The binder covers a patch of helix, strand and loop on a DUF3305 domain-containing protein from Gammaproteobacteria, where aromatic and aliphatic side chains lie among charged ones. Every structure and binding effect described here is computed, and none is measured.

The target sequence is: MNTPFPVSVIMEKRPPANKWADAYWKAIGLIVGEQESSELKLLQEQGDVQQYLVPNLQIQLYKDQCESYYHNMKSPKPSCYIIANRPENAMPEPFLVSMSFDEAHAYLEGGDEEVYSVAIPPELYLWAEAYVIDNYFPEKKKKRKLNNWKKDGGNVRA

The starting minibinder, 86 residues long, is: SRRLRRRLRAELRAQLRRLADMGDDPDDVSDEELETTVRAFFRANGVPNPEVFDADFLVEAGRRIVRDGDEDAEDELVDLVEANRQ

Predicted structure:
Amino acid sequence: MNTPFPVSVIMEKRPPANKWADAYWKAIGLIVGEQESSELKLLQEQGDVQQYLVPNLQIQLYKDQCESYYHNMKSPKPSCYIIANRPENAMPEPFLVSMSFDEAHAYLEGGDEEVYSVAIPPELYLWAEAYVIDNYFPEKKKKRKLNNWKKDGGNVRA
Amino acid sequence: SRRLRRRLRAELRAQLRRLADMGDDPDDVSDEELETTVRAFFRANGVPNPEVFDADFLVEAGRRIVRDGDEDAEDELVDLVEANRQ
Repeated sequence: MNTPFPVSVIMEKRPPANKWADAYWKAIGLIVGEQESSELKLLQEQGDVQQYLVPNLQIQLYKDQCESYYHNMKSPKPSCYIIANRPENAMPEPFLVSMSFDEAHAYLEGGDEEVYSVAIPPELYLWAEAYVIDNYFPEKKKKRKLNNWKKDGGNVRA
Repeated sequence: SRRLRRRLRAELRAQLRRLADMGDDPDDVSDEELETTVRAFFRANGVPNPEVFDADFLVEAGRRIVRDGDEDAEDELVDLVEANRQ
């Protein structure tokens, strides 16, 4: 098991998009490294927008998720996925940061948590890339475009 | 049945909307995210082996739904569920 990567989450409260909508929250980024305090910190308040730092989360990588890491990192917009509790009338509370869309999707499908995506900080990208290079062997699980089509039948093609 | 198709369409729209809402721009949803979401929708609705379906087809249909709300793309995916569910 690799050494966890320390990150903190920036949460932002945004004003309603129109007078019929409620104010809402988004995760807007990650800060790399450990924070001295583990307390929630107000970073900025500008008008109706507030930003908070949720400190000292950790990213853990797993060998069986490397295919998911690989596809995420090679996508047009590589992302970190932030999973948060959904308290009533309060800021969502991040509790997991994942490099795996498969893991994030399990929470998205369940519908009880908030799931956000943010950009991958460069240092984190390099760290995850090194892990994937060492642990992902696509030759064993080679994608087969013809397998989705099966020459013997079961094809989806119209 | 029409009731089944209506339920399937509503479920598909809800899943793809939640996916699109994770970030700021629905156009930035990746091919892998679309493929995973559509295959999970198939699995949740009784399709026993969603992995047999062509990834490029699922992605193209999912992207039309996320980007445009394309009802023809929704029908294409719902048709596959109806034809393949147990």

Binder helix 1 lies against target Y81, F101, L108 and V115, helix 2 meets target H71, Y81, F101 and H105, and the loop between them reaches target R14, K26 and K77. Each design is made from and compared with the baseline, the best sequence so far.

Here is the prediction for R18Y+F57Y: binding is sharply down. Binder R18, in helix 1, rests on target L108, whereas F57, in helix 3, has no lasting contact with the target. The variant has no reliable bound arrangement, and the loss cannot be assigned to either tyrosine.

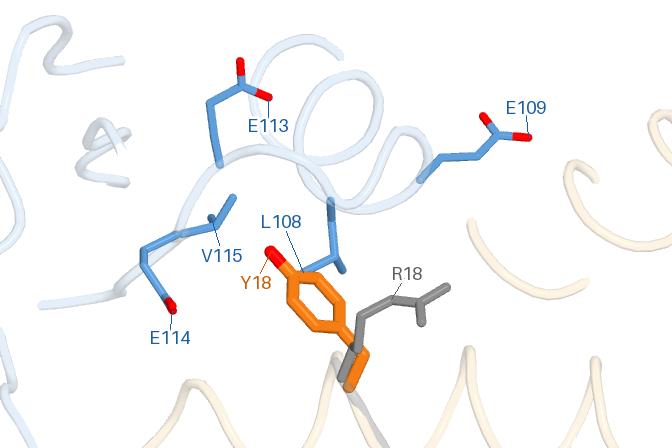
The R18Y site, with the old side chain gray, the new one orange, and target L108, E109 and V115 blue. Throughout, dashed lines are the polar contacts of just the one model drawn; a bond that most other predictions lack is treated as absent in the text.

Modeling suggests that, upon L19A, the binder loses much of its affinity. This helix 1 leucine lies against target F101 and L108, and with alanine the binder cannot be placed with confidence. A methyl group is probably too small to fill the space between those hydrophobic side chains.

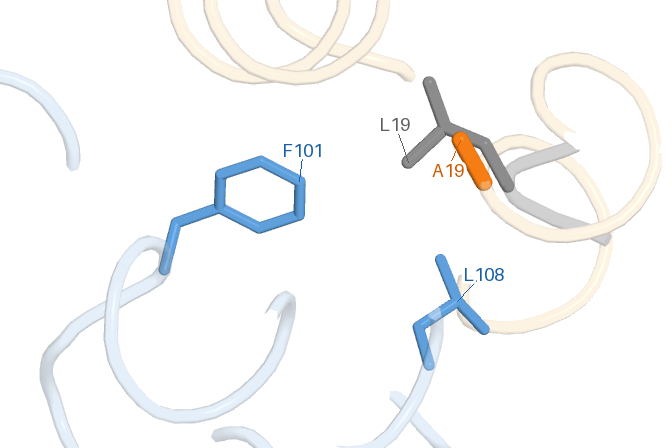
L19A beside target F101 and L108.

Introduced into the binder, D21Y gives a predicted affinity that is severely compromised. Binder D21, in helix 1, is linked to target K26 by a backbone hydrogen bond, and no dependable complex emerges with tyrosine. That bond alone does not explain the loss; the added bulk or missing charge may matter.

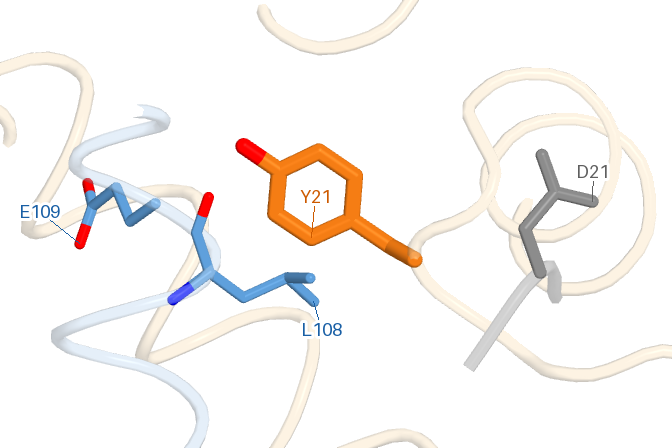
D21Y with target L108 and E109.

For T36N+L80V, the computed call is that binding is down. Binder T36, in helix 2, sits against target F101 and H105, while L80, in helix 4, has no stable target partner. The new placement is uncertain. Polar asparagine may suit those rings poorly, but the valine could also be responsible.

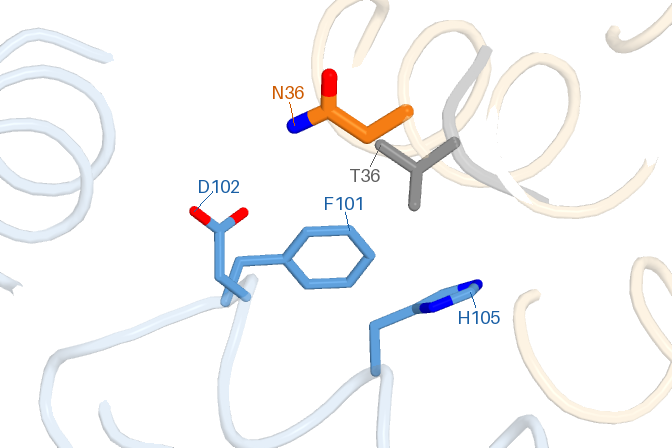
T36N with target F101, D102 and H105.

Upon D54M, modeling suggests, the binder suffers a large loss of affinity. The aspartate lies in a binder loop against target W149, and the methionine variant finds no convincing position. Methionine usually suits an aromatic neighbor, so the contact leaves this result unexplained.

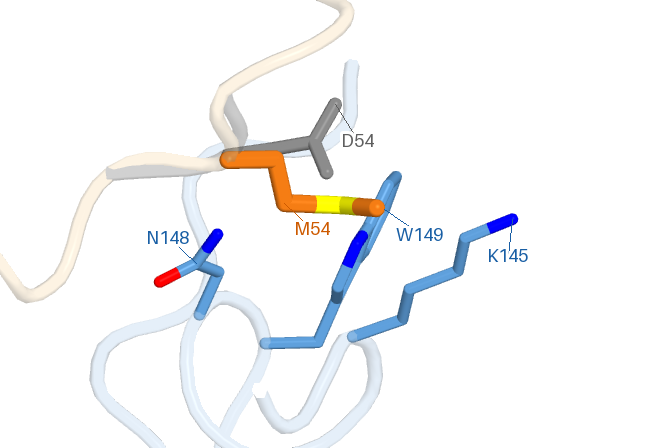
D54M with target K145, N148 and W149.

Introducing R18K gives an improved predicted affinity. Lysine rests on target L108 as arginine did, and the binder shifts on the surface. Its slimmer tip may let helix 1 settle more comfortably while keeping the positive charge. This design becomes the baseline.

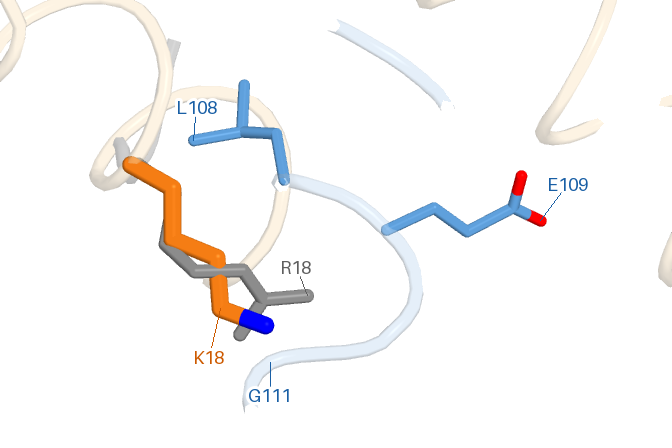
R18K beside target L108, E109 and G111.

Here is the prediction for D24L+E32D: binding is up. Binder loop position 24 exchanges a salt bridge with target R14 for packing against target K26 and I28. In helix 2, binder E32 lay on target H71, near the like charge of target D102; the shorter aspartate only grazes target H71, N72 and F101. The binder shifts, and its L19 loses contact with target L108. Either new packing or reduced repulsion could account for the gain, and both replacements enter the baseline.

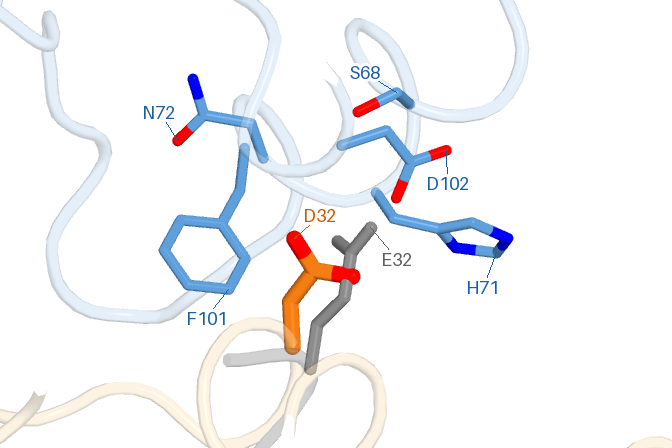
E32D among target H71, N72, F101 and D102.

Modeling suggests that A40R costs the binder much of its affinity. The helix 2 alanine just brushes target H105 and E109, and with arginine no trustworthy complex is obtained. Although arginine could in principle pair with the glutamate, there may be too little room for it.

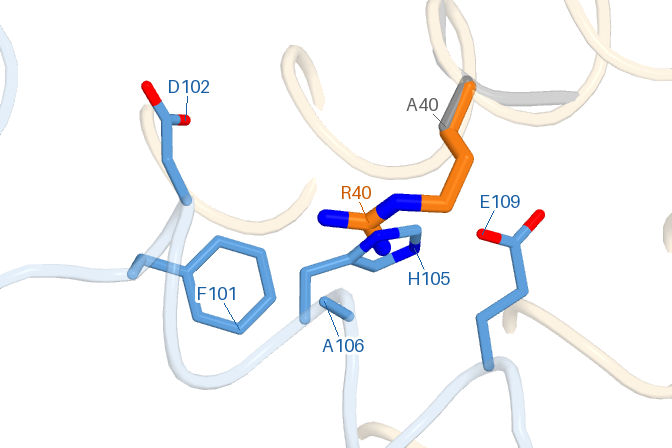
A40R with target H105, A106 and E109.

Introduced together, M22R+V78A give a computed affinity that is badly compromised. Binder M22, in helix 1, nestles among target Y81, F101, L108, V115, Y116 and S117, and its backbone hydrogen-bonds to that of S117. Binder V78, in helix 4, makes no persistent target contact. The variant cannot be positioned reliably, plausibly because a charge enters a largely hydrophobic pocket, though the two effects are not separated.

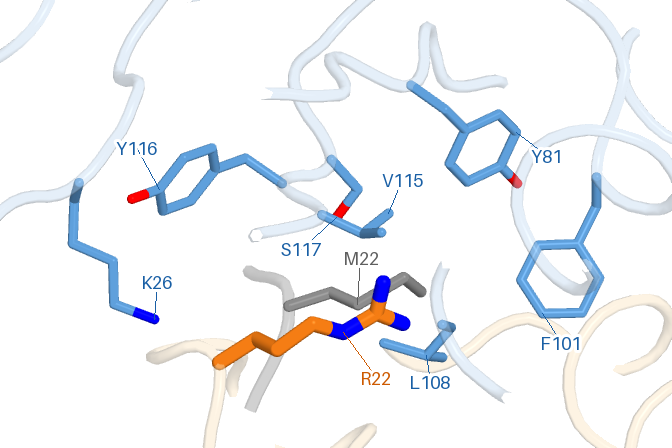
M22R among target Y81, F101, L108 and V115.

The computed call for D32E is that binding is far down. The restored glutamate again leans on target H71, and the binder moves. This isolates position 32 and points to aspartate as the source of the earlier paired gain. The longer side chain may hold helix 2 in a less favorable position.

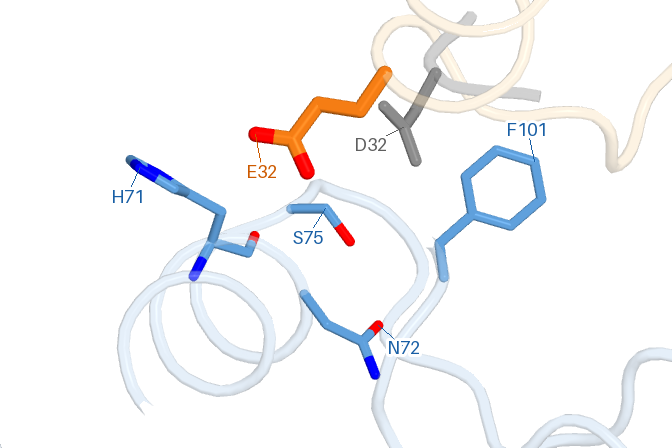
D32E beside target H71, N72, S75 and F101.

Modeling indicates that, upon K18E+E33H, the binder loses affinity heavily. In the baseline, binder K18 contacts target L108, while E33, in helix 2, hydrogen-bonds to target Y81 and lies against both Y81 and F101. The variant has no well-defined placement. Charge reversal at one site, a disrupted hydrogen bond at the other, or both may be responsible.

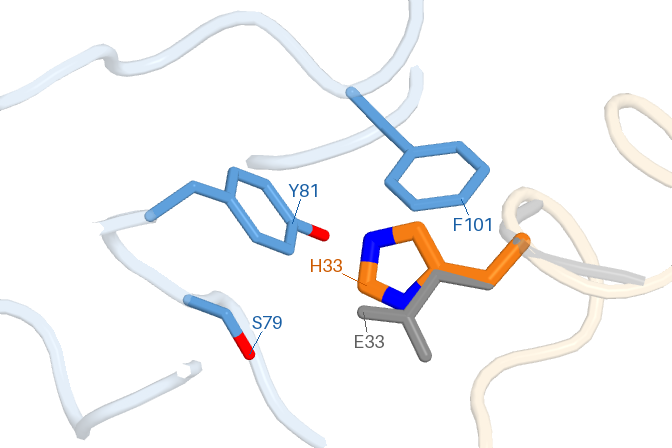
E33H with target S79, Y81 and F101.

Placed in the binder, E33D+A44R give a greatly reduced predicted affinity. Aspartate keeps the charge of binder E33 but may fall short of target Y81. Binder A44, also in helix 2, only skims target E109, and arginine adds considerable bulk there. With the bound arrangement uncertain and both sites changed, neither explanation is established.

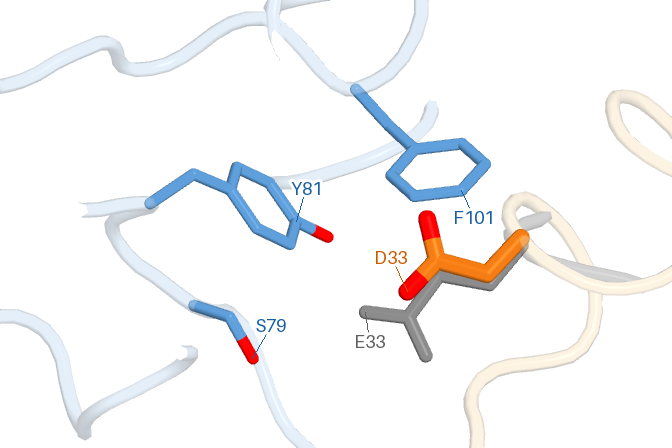
E33D with target S79, Y81 and F101.

Here is the prediction for T36I+E60A: binding is up. Isoleucine keeps the threonine's contacts with target F101 and H105, the binder shifts, and its G23 gains a backbone hydrogen bond to target S117. Binder position 60, in helix 3, has no regular target contact before or after. A more hydrophobic branched side chain against the rings is a plausible cause, though it is not tested alone. Both replacements join the baseline.

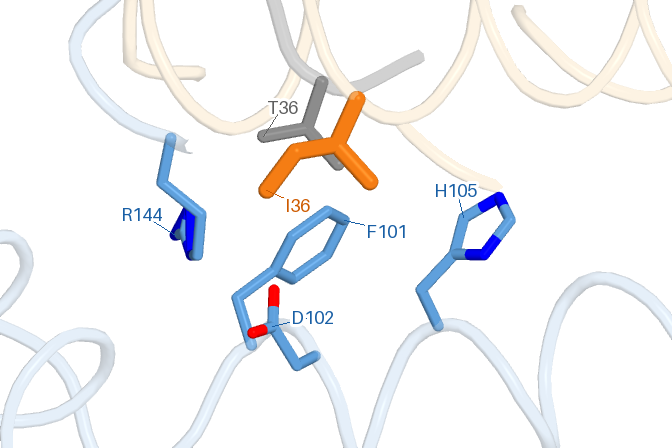
T36I beside target F101, D102 and H105.

Upon M22Y+F53L, the modeled binder loses a great deal of affinity. Binder M22 occupies the pocket around target Y81, F101, L108 and V115, whereas binder loop residue F53 has no sustained target contact. No credible complex results. A rigid ring may not fit where flexible methionine does, although losing the phenylalanine could also disturb the binder's fold.

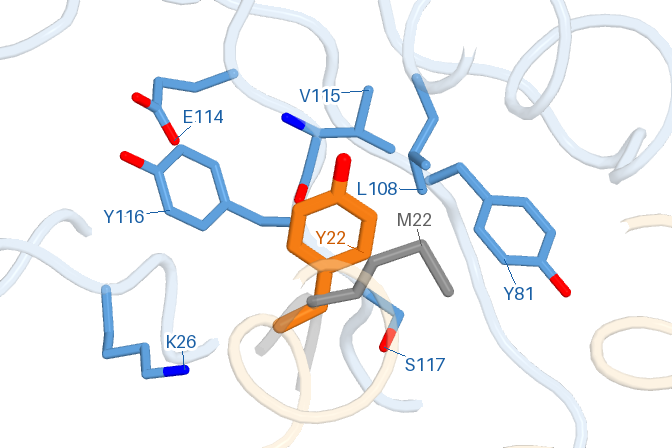
M22Y among target Y81, L108, V115 and S117.

Introduced into the binder, L24D gives a computed affinity that is improved. The loop gives up its packing on target K26 and I28 and recovers the salt bridge to target R14, while binder G23 loses its hydrogen bond to target S117. The charge pair apparently outweighs both losses, and the replacement is kept.

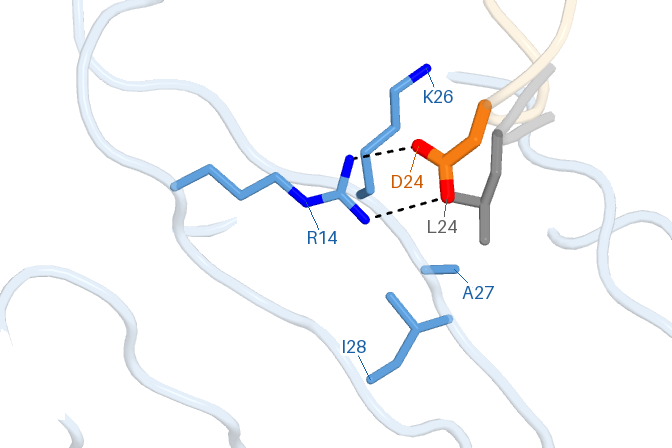
L24D with target R14, K26 and I28.

This last design is the best overall. It carries R18K+E32D+T36I+E60A, ranks far above the start in predicted binding, and has a confidently modeled interface.

Its sequence is: SRRLRRRLRAELRAQLRKLADMGDDPDDVSDDELEITVRAFFRANGVPNPEVFDADFLVAAGRRIVRDGDEDAEDELVDLVEANRQ

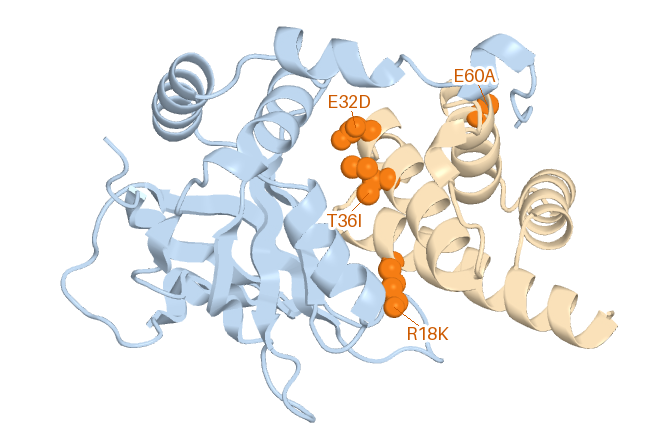
The final complex, with the target pale blue, the binder pale orange, and side chains that differ from the start as orange spheres.

The predictions favor a hydrophobic center on the binder: flexible M22 in the pocket formed around target Y81, F101, L108 and V115, L19 against target F101 and L108, and probably a branched nonpolar residue such as I36 on target F101 and H105. At binder position 18 they prefer lysine to arginine; in the final model it both lies on target L108 and hydrogen-bonds to its backbone.

Around that center, the favored binder offers polar partners: D24 for target R14, D28 for target K77, E33 for target Y81, and backbone hydrogen bonds linking D21 and G23 to target K26. At binder position 32, short aspartate is preferred to glutamate. The predictions argue against shrinking L19 to alanine and against tyrosine at 21, arginine at 40 or methionine at 54. Charged or aromatic residues at 22 and replacements of E33 also look unfavorable, although that evidence comes only from paired changes.